Target, a bacterial winged helix DNA-binding domain-containing protein: MKALDGLDPVFEHRARLAIAVLLARHGEISFARFKQQLELTDGNLGAQLRKLEDAGCIALRRDFVERKPVTWYTLTSAGRKALDRHLQALQAVIATAAG

Starting antibody Fv: VH: EVQLQESGPSLVKPSQTLSLTCSVTGDSVTSDDWSWIRKFPGNKLEYMGYITLNGFTLYHPSLKSRISITRDTSKNQYYLQLNSVTTEDTATYYCARNDLDYWGQGTSVTVSS VL: DIVLTQSPATLSVTPGDSVSLSCRASQSVKSFLHWYQQKSHESPRLLIKYASERVSGIPSRFSGSGSGTDFTLSINSVETEDFGMYFCQQSYLSLHTFGGGTKLEIK

Backbone model:
């Protein structure tokens, strides 16, 4: 099935897909907000974010809000294109099942 | 060859909604990502946002509460809607393929009473 | 967002001069930096993509260099058709940004 060739291993983990989708929707998200929305442990969330960063899909910046450290995350263009390609492949798989 | 052409009003009153259309030929709006850019008096460019091949949008944070980018795949068009305009929205508006390799001619919009 | 700072704001030159235009990013954009020319009453035209890749049809007198945060557009032997605005643009983050521009004008 050629549609499966468009799926990206980076996004096969449900948490990494969710992170990328949230960034696509909201633009920039802090670590704390990811914890709130994904209900992951700090260690697991950190590991998934690192895998996305190592894959070149997200970038981070460090900041201070009211003198506390905050890490902000955003999609790179490469990450956005990879996410869109992956979603397009999923749409093709769904169309095959429907048809 | 990909071609883009903007259309819409050249004059809009403050507090009204600016609505622009980009007509695309030589490519499908569902095969790529499509953006809106504006150039202010004084030659400053602002990337306003885009709509993806899947219909998702990303907007400049300063515009997020006022901007909408949509598309009509049957007409091969995509649209900019900017609500509650002020004189600060006076600019030349461009549609472009998101790689910014193909641009429309630009349409000058003045916001004035 | 990534801020791109272009310098100088204006360059006044005589045809035949060689010039360099600078673009500095507030954080690394790796090689995802692009250069545009915009003449009066025209749309921007892509000159250089990915820091150094000249677009097909762009004269060889245009070249780009740099990576990370510091980028240069070079024009060897400026011609009268080259004057206008020059912009850098980053595509490293999904929210693209432009530099403030450099005006190249004939002395």
């Amino acid at each position: 099935m050629k549609a499966l060739d468009g799926l990206d291993p980076v996004f096969e983990h449900r948490a990494r897909l969710a992170i990328a989708v949230l960034l696509a929707r909201h633009g920039e998200i802090s670590f704390a907000r990811f914890k709130q929305q994904l209900e992951l442990t700090d260690g697991n969330l950190g590991a998934q974010l690192r895998k996305l960063e190592d894959a070149g899909c997200i970038a981070l910046r460090r900041d201070f809000v009211e003198r506390k450290p905050v890490t902000w995350y955003t999609l790179t263009s490469a990450g956005r294109k990879a996410l869109d390609r992956h979603l397009q492949a999923l749409q093709a798989v769904i169309a095959t099942a429907a048809g | 060859e990909v071609q883009l052409q903007e259309s819409g009003p050249s004059l809009v009153k403050p507090s009204q909604t600016l609505s622009l259309t980009c007509s695309v030929t030589g490519d499908s709006v569902t095969s790529d990502d499509w953006s809106w850019i504006r150039k202010f008096p004084g030659n400053k460019l602002e990337y306003m946002g885009y709509i993806t091949l899947n219909g998702f949008t990303l907007y400049h944070p300063s515009l997020k509460s006022r901007i909408s980018i949509t598309r009509d795949t049957s007409k091969n068009q995509y649209y900019l809607q900017l609500n509650s305009v002020t004189t600060e929205d006076t600019a030349t508006y461009y549609c472009a393929r998101n790689d910014l390799d193909y641009w429309g001619q630009g349409t000058s919009v003045t916001v004035s009473s | 967002d990534i801020v791109l700072t272009q310098s100088p704001a204006t360059l006044s030159v005589t045809p035949g001069d060689s010039v360099s235009l600078s673009c500095r990013a507030s954080q690394s954009v790796k090689s995802f930096l692009h250069w545009y020319q915009q003449k009066s009453h025209e749309s921007p035209r892509l000159l250089i993509k990915y820091a150094s890749e000249r677009v097909s049809g762009i004269p060889s007198r245009f070249s780009g260099s740099g990576s990370g945060t510091d980028f240069t557009l070079s024009i060897n032997s400026v011609e009268t058709e080259d004057f206008g605005m020059y912009f850098c643009q980053q595509s490293y983050l999904s929210l693209h940004t432009f530099g403030g521009g450099t005006k190249l004008e004939i002395k």

The site spans the target's helical residues E53, S77, R80, K81, D84 and Q88, strand residues I58, A59, T74 and L75, and loop residue T76. At the start, light CDR-L3 lies along target T74 to S77, heavy CDR-H2 covers R80, D84 and L87, and heavy D99 pairs with K81.

Numbering is sequential along each chain. Binder residues are marked heavy or light, and unmarked residues are the target's. All structures and binding effects here are computed, so they are presumably reasonable guesses but not measurements.

## Variant 1

In this model, light Y92M appears to leave the binder worse at binding. The CDR-L3 tyrosine rests against A59 and T76, and its backbone hydrogen-bonds to that of S77. With methionine the complex cannot be placed reliably, perhaps because a flexible chain replaces a broad ring poorly. The starting Fv remains the working design.

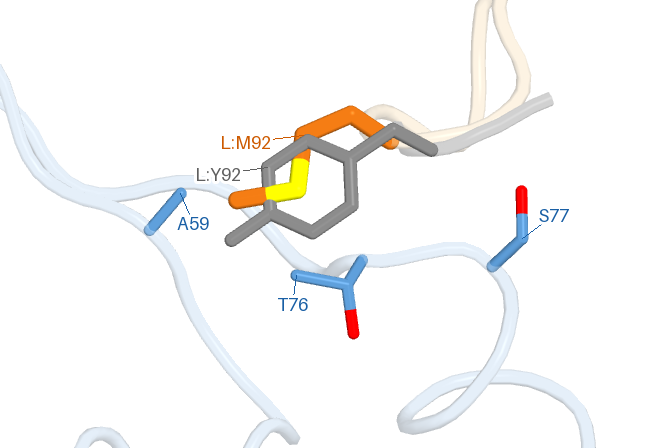
Light Y92M beside target A59, T76 and S77, with the old side chain gray, the new one orange and the target blue. Throughout, dashed lines are the polar contacts of just the one model drawn; the description keeps to bonds found in a majority of the models.

## Variant 2

Given heavy Y50Q + light S94L, the variant is expected to fall far short of the working design. Heavy Y50 in CDR-H2 lies against R80, while light S94 in CDR-L3 hydrogen-bonds to the L75 backbone. The pair removes a ring and a hydroxyl, and no dependable pose results. Either loss could be responsible, and neither replacement is kept.

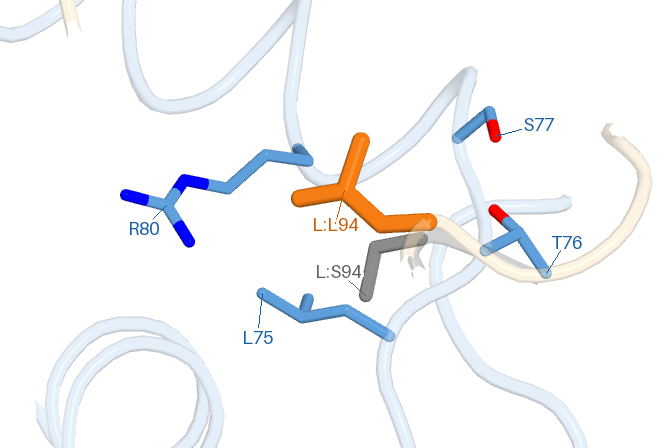
Light S94L laid onto the earlier pose, with target L75, T76, S77 and R80.

## Variant 3

Carrying light Y92I, the binder is predicted to attach far less firmly. Isoleucine is hydrophobic, but short and branched near the backbone, so it may not cover A59 and T76 as tyrosine does. Its placement is uncertain, and tyrosine stays.

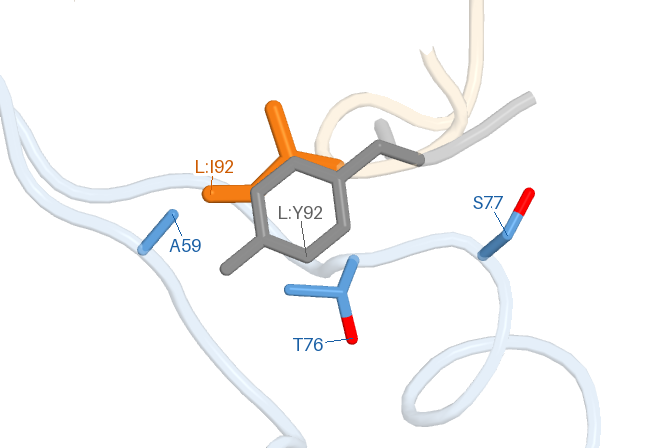
Light Y92I with target A59, T76 and S77.

## Variant 4

After heavy N54T, the modelled binder holds on more tightly than the working design. This CDR-H2 residue gives up a hydrogen bond to the D84 backbone and instead packs against Q88, one helical turn along. Threonine's compact, methyl-bearing side chain probably fits this surface better. The replacement is carried forward.

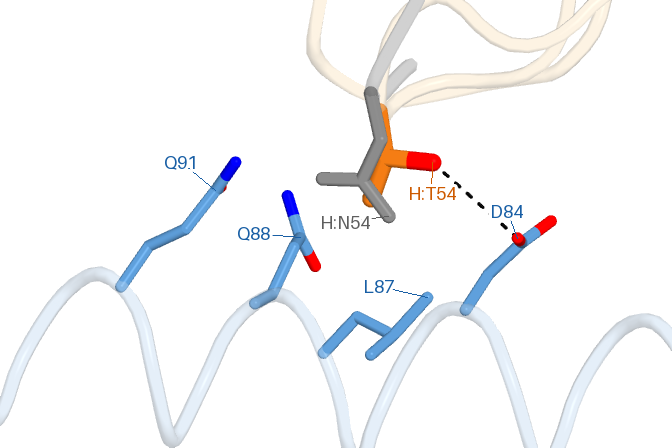
Heavy N54T with target D84, L87, Q88 and Q91.

## Variant 5

Light L93I appears, in this model, to make binding much worse. The CDR-L3 leucine contacts T74 and T76, and its backbone hydrogen-bonds to S77. Its isomer yields no trustworthy pose, which suggests that moving the branch nearer the backbone disturbs the loop's fit. Leucine stays.

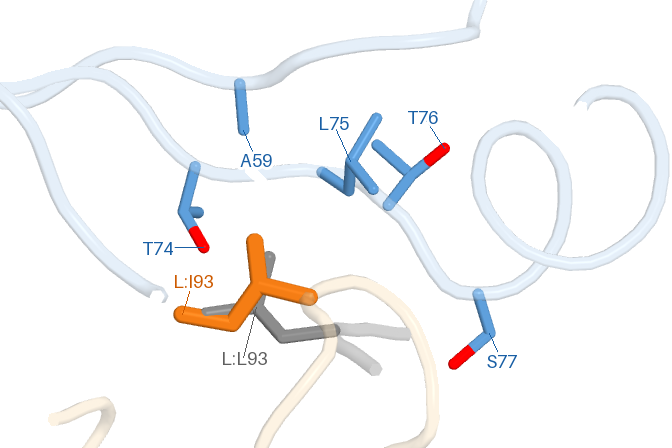
Light L93I with target A59, T74, L75, T76 and S77.

## Variant 6

Given light Y92H, predicted binding falls well below that of the working design. Histidine keeps an aromatic ring but leaves the pose unresolved. A smaller, more polar ring seems insufficient against A59 and T76, and the replacement is dropped.

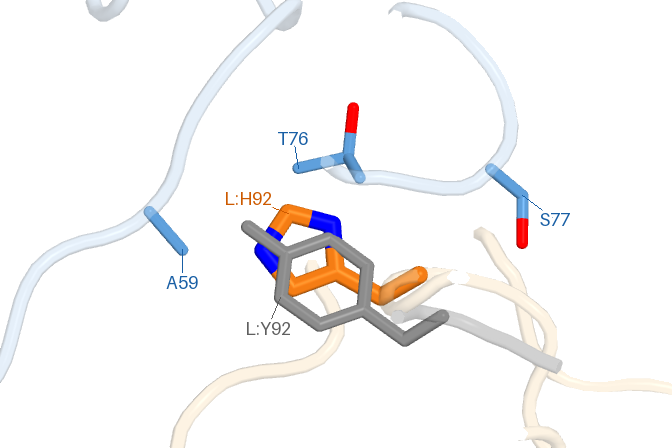
Light Y92H with target A59, T76 and S77.

## Variant 7

Carrying light Y92Q, the binder is expected to attach much less firmly. Glutamine offers a flexible amide where tyrosine presents a flat face to A59 and T76. The new contacts are unclear, but added hydrogen-bonding capacity apparently does not compensate. Tyrosine is retained.

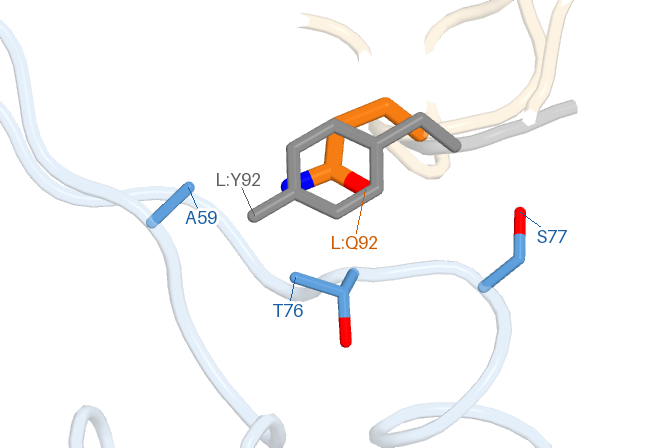
Light Y92Q with target A59, T76 and S77.

## Variant 8

After heavy T52S + heavy N98D, the predicted hold is tighter than the working design's. In CDR-H2, threonine packs on D84, whereas serine only grazes it. In CDR-H3, an asparagine with no lasting contact becomes an aspartate that forms a salt bridge with R80. Heavy F56 also reaches A24, and light S94 trades contact with R80 for a hydrogen bond to the T76 backbone. The new charge pair is a plausible cause, though neither replacement is tested alone. Both are kept.

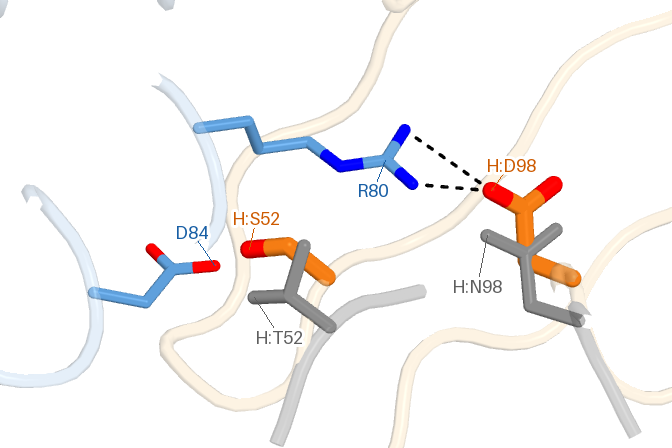
Heavy T52S + heavy N98D with target R80 and D84.

## Variant 9

In this model, light K30I appears to weaken binding. Neither lysine nor isoleucine at this CDR-L1 position touches the target consistently, so the contacts do not explain the loss. Lysine stays.

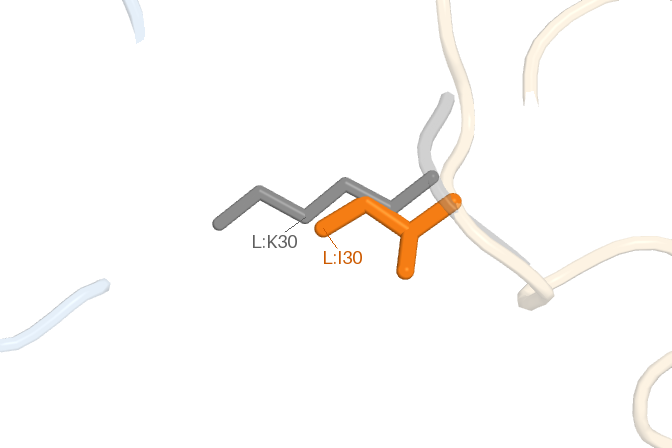
Light K30I, with no target residue close enough to draw.

## Variant 10

Given light E53T, the variant is expected to roughly equal the working design. This CDR-L2 position has no persistent target contact before or after, which fits the small consequence of removing its charge. The replacement is not adopted.

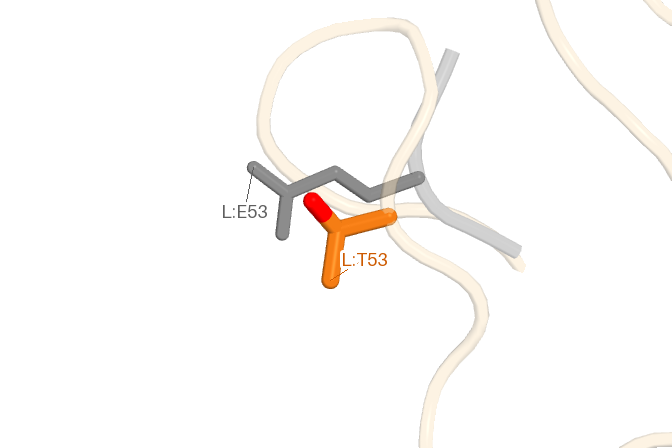
Light E53T, with no target residue near enough to show.

## Variant 11

Carrying light S31D + light S94D + light L95P, the binder is predicted to attach more firmly. Light 94 exchanges hydrogen bonds to the L75 and T76 backbone for a salt bridge with R80, plus packing and a hydrogen bond at S77. Light 31 in CDR-L1 and light 95 in CDR-L3 make no steady contact in either form, although proline may stiffen its loop.

The pose shifts. Heavy Y50 moves from R80 to K81, heavy S52 hydrogen-bonds to D84, and heavy T54 packs on Q88. Heavy D33 loses a salt bridge with R80 but also escapes the like charge of D84. Better charge matching may underlie the gain, but no single replacement can be credited. All three go forward.

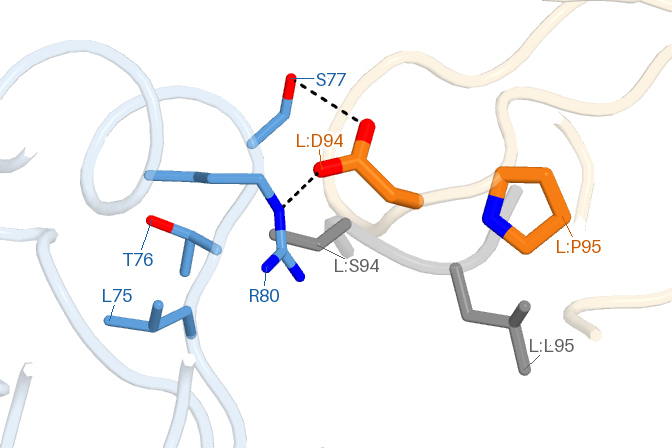
Light S94D + light L95P with target L75, T76, S77 and R80.

## Variant 12

After heavy F56L, the modelled binder holds on about as tightly as the working design. The CDR-H2 phenylalanine now lies against R80 and D84, while leucine reaches only D84. The ring's contact with R80 therefore seems dispensable, but with nothing gained, phenylalanine stays.

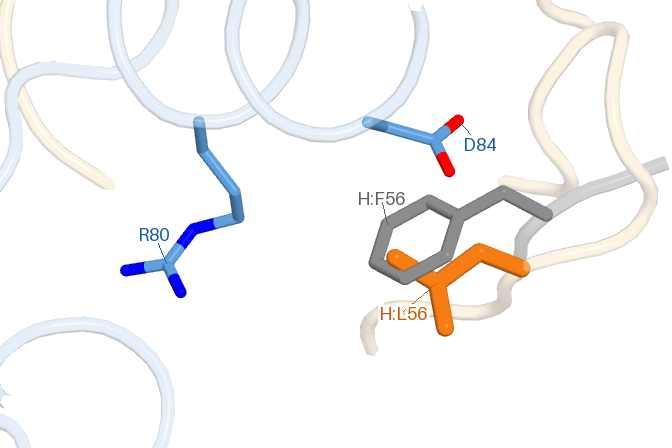
Heavy F56L with target R80 and D84.

## Variant 13

In this model, heavy Y50F + heavy D98Q + light Y92N appears to leave binding far worse. Heavy 50, which packs on K81, loses its hydroxyl. Heavy 98, by now salt-bridged to K81, loses its charge, and light 92 loses its ring over A59 and T76. No reliable arrangement emerges. The earlier light 92 variants make that change a suspect, but the effects cannot be separated. None is kept.

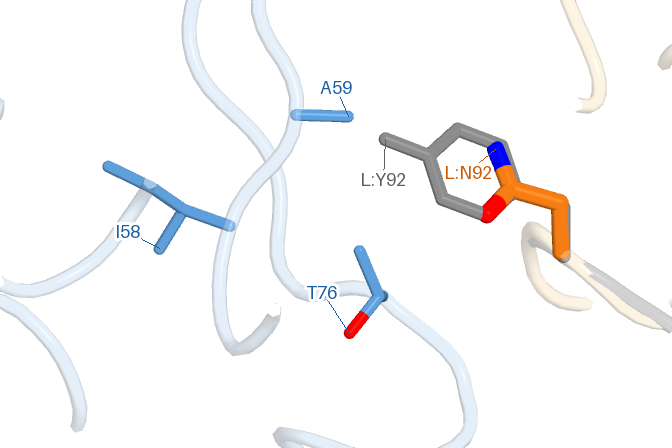
Light Y92N laid onto the earlier pose, with target I58, A59 and T76.

## Variant 14

Given light F32V, the variant is expected to surpass the working design. Neither side chain at this CDR-L1 position keeps contact with the target, so any benefit is presumably indirect. The smaller residue might let neighbouring loops settle, though the contacts do not show this. Valine is carried forward.

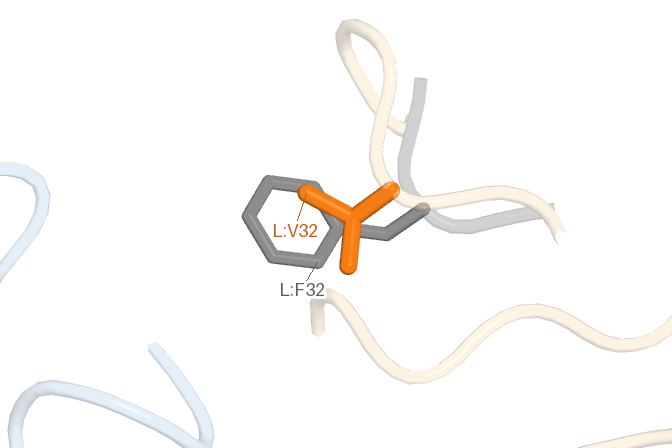
Light F32V, with no target residue close enough to draw.

## Variant 15

Carrying heavy F56Q + light Y92I + light L93S, the binder is predicted to attach far less firmly. Polar residues replace the hydrophobic ones at heavy 56, against R80 and D84, and at light 93, against T76. Light 92 again loses its ring, and the pose becomes uncertain. Light Y92I was already very costly alone, so this says little about the other two. All are discarded.

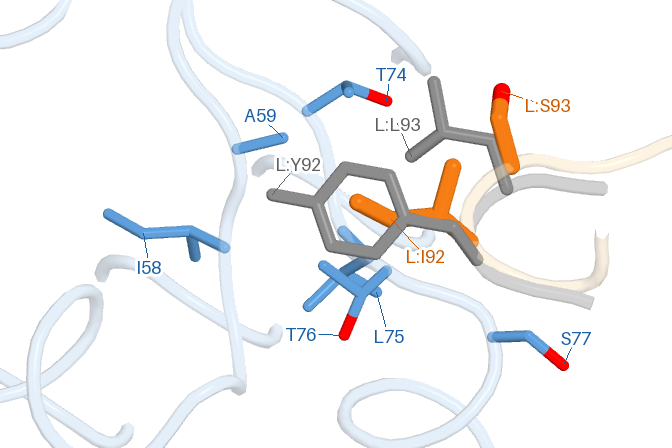
Light Y92I + light L93S laid onto the earlier pose, with target I58, A59, T74, L75, T76 and S77.

## Variant 16

After heavy D98Q + light Y92L, the computed hold is looser than the working design's. Glutamine packs on K81 and hydrogen-bonds to it, but cannot form the salt bridge. Leucine preserves the T76 contact and the backbone bond to S77, but misses A59. Heavy D33 also loses packing on K81, heavy S52 its hydrogen bond to D84, and heavy T54 its packing on D84. The lost charge and the reduced coverage may both matter. Neither replacement is kept.

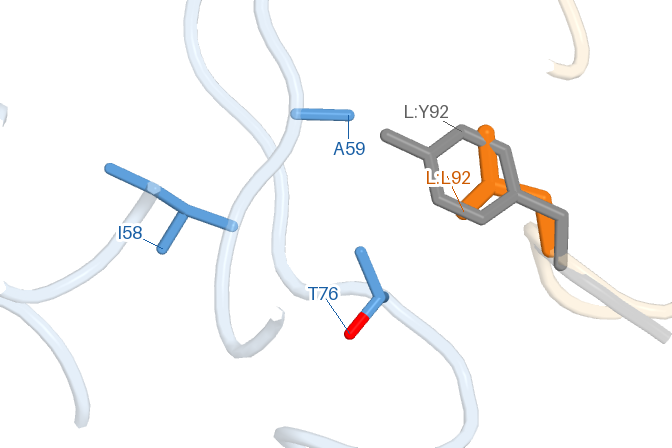
Light Y92L with target I58, A59 and T76.

## The resulting design

Variant 14 is the best overall, with a confidently modelled interface and predicted binding far better than the start's. It carries heavy T52S + N54T + N98D and light S31D + F32V + S94D + L95P.

Final sequence: VH: EVQLQESGPSLVKPSQTLSLTCSVTGDSVTSDDWSWIRKFPGNKLEYMGYISLTGFTLYHPSLKSRISITRDTSKNQYYLQLNSVTTEDTATYYCARDDLDYWGQGTSVTVSS VL: DIVLTQSPATLSVTPGDSVSLSCRASQSVKDVLHWYQQKSHESPRLLIKYASERVSGIPSRFSGSGSGTDFTLSINSVETEDFGMYFCQQSYLDPHTFGGGTKLEIK

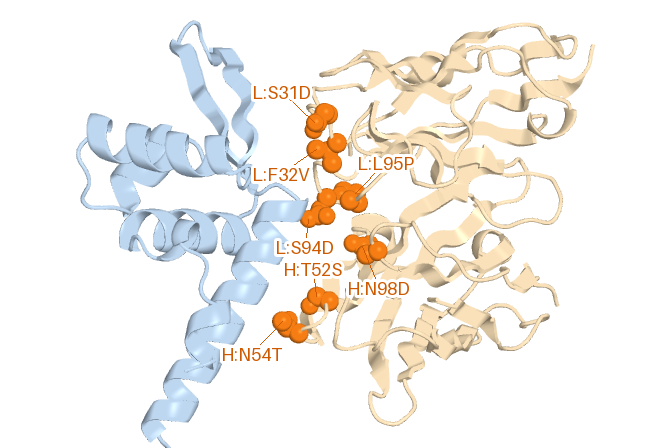
The final complex, with the target pale blue, the binder pale orange and side chains that differ from the start as orange spheres.

## What this target wants

The predictions favor tyrosine at light 92, covering A59 and T76 while its backbone pairs with S77, and leucine at light 93 against T76. Every variant that alters either position is predicted to bind less well, even with the conservative light L93I.

Along the helix, they favor acidic partners for the basic residues: light D94 for R80, and heavy D33 and D98 for K81. The support for light D94 and heavy D98 comes from combined replacements. Small hydroxyl-bearing residues at heavy 52 and 54 hydrogen-bond to D84, with threonine at heavy 54 also reaching Q88. Heavy Y50 packs on K81, heavy L58 on R80, and light H96 hydrogen-bonds to S77. Heavy 56 accepts either phenylalanine or leucine.

Away from direct contact, the predictions favor valine over phenylalanine at light 32 and lysine over isoleucine at light 30, for reasons that remain unclear. They argue most clearly against shrinking or reshaping the light 92 and 93 side chains, and more tentatively against neutralizing heavy D98 or placing an acid close to D84.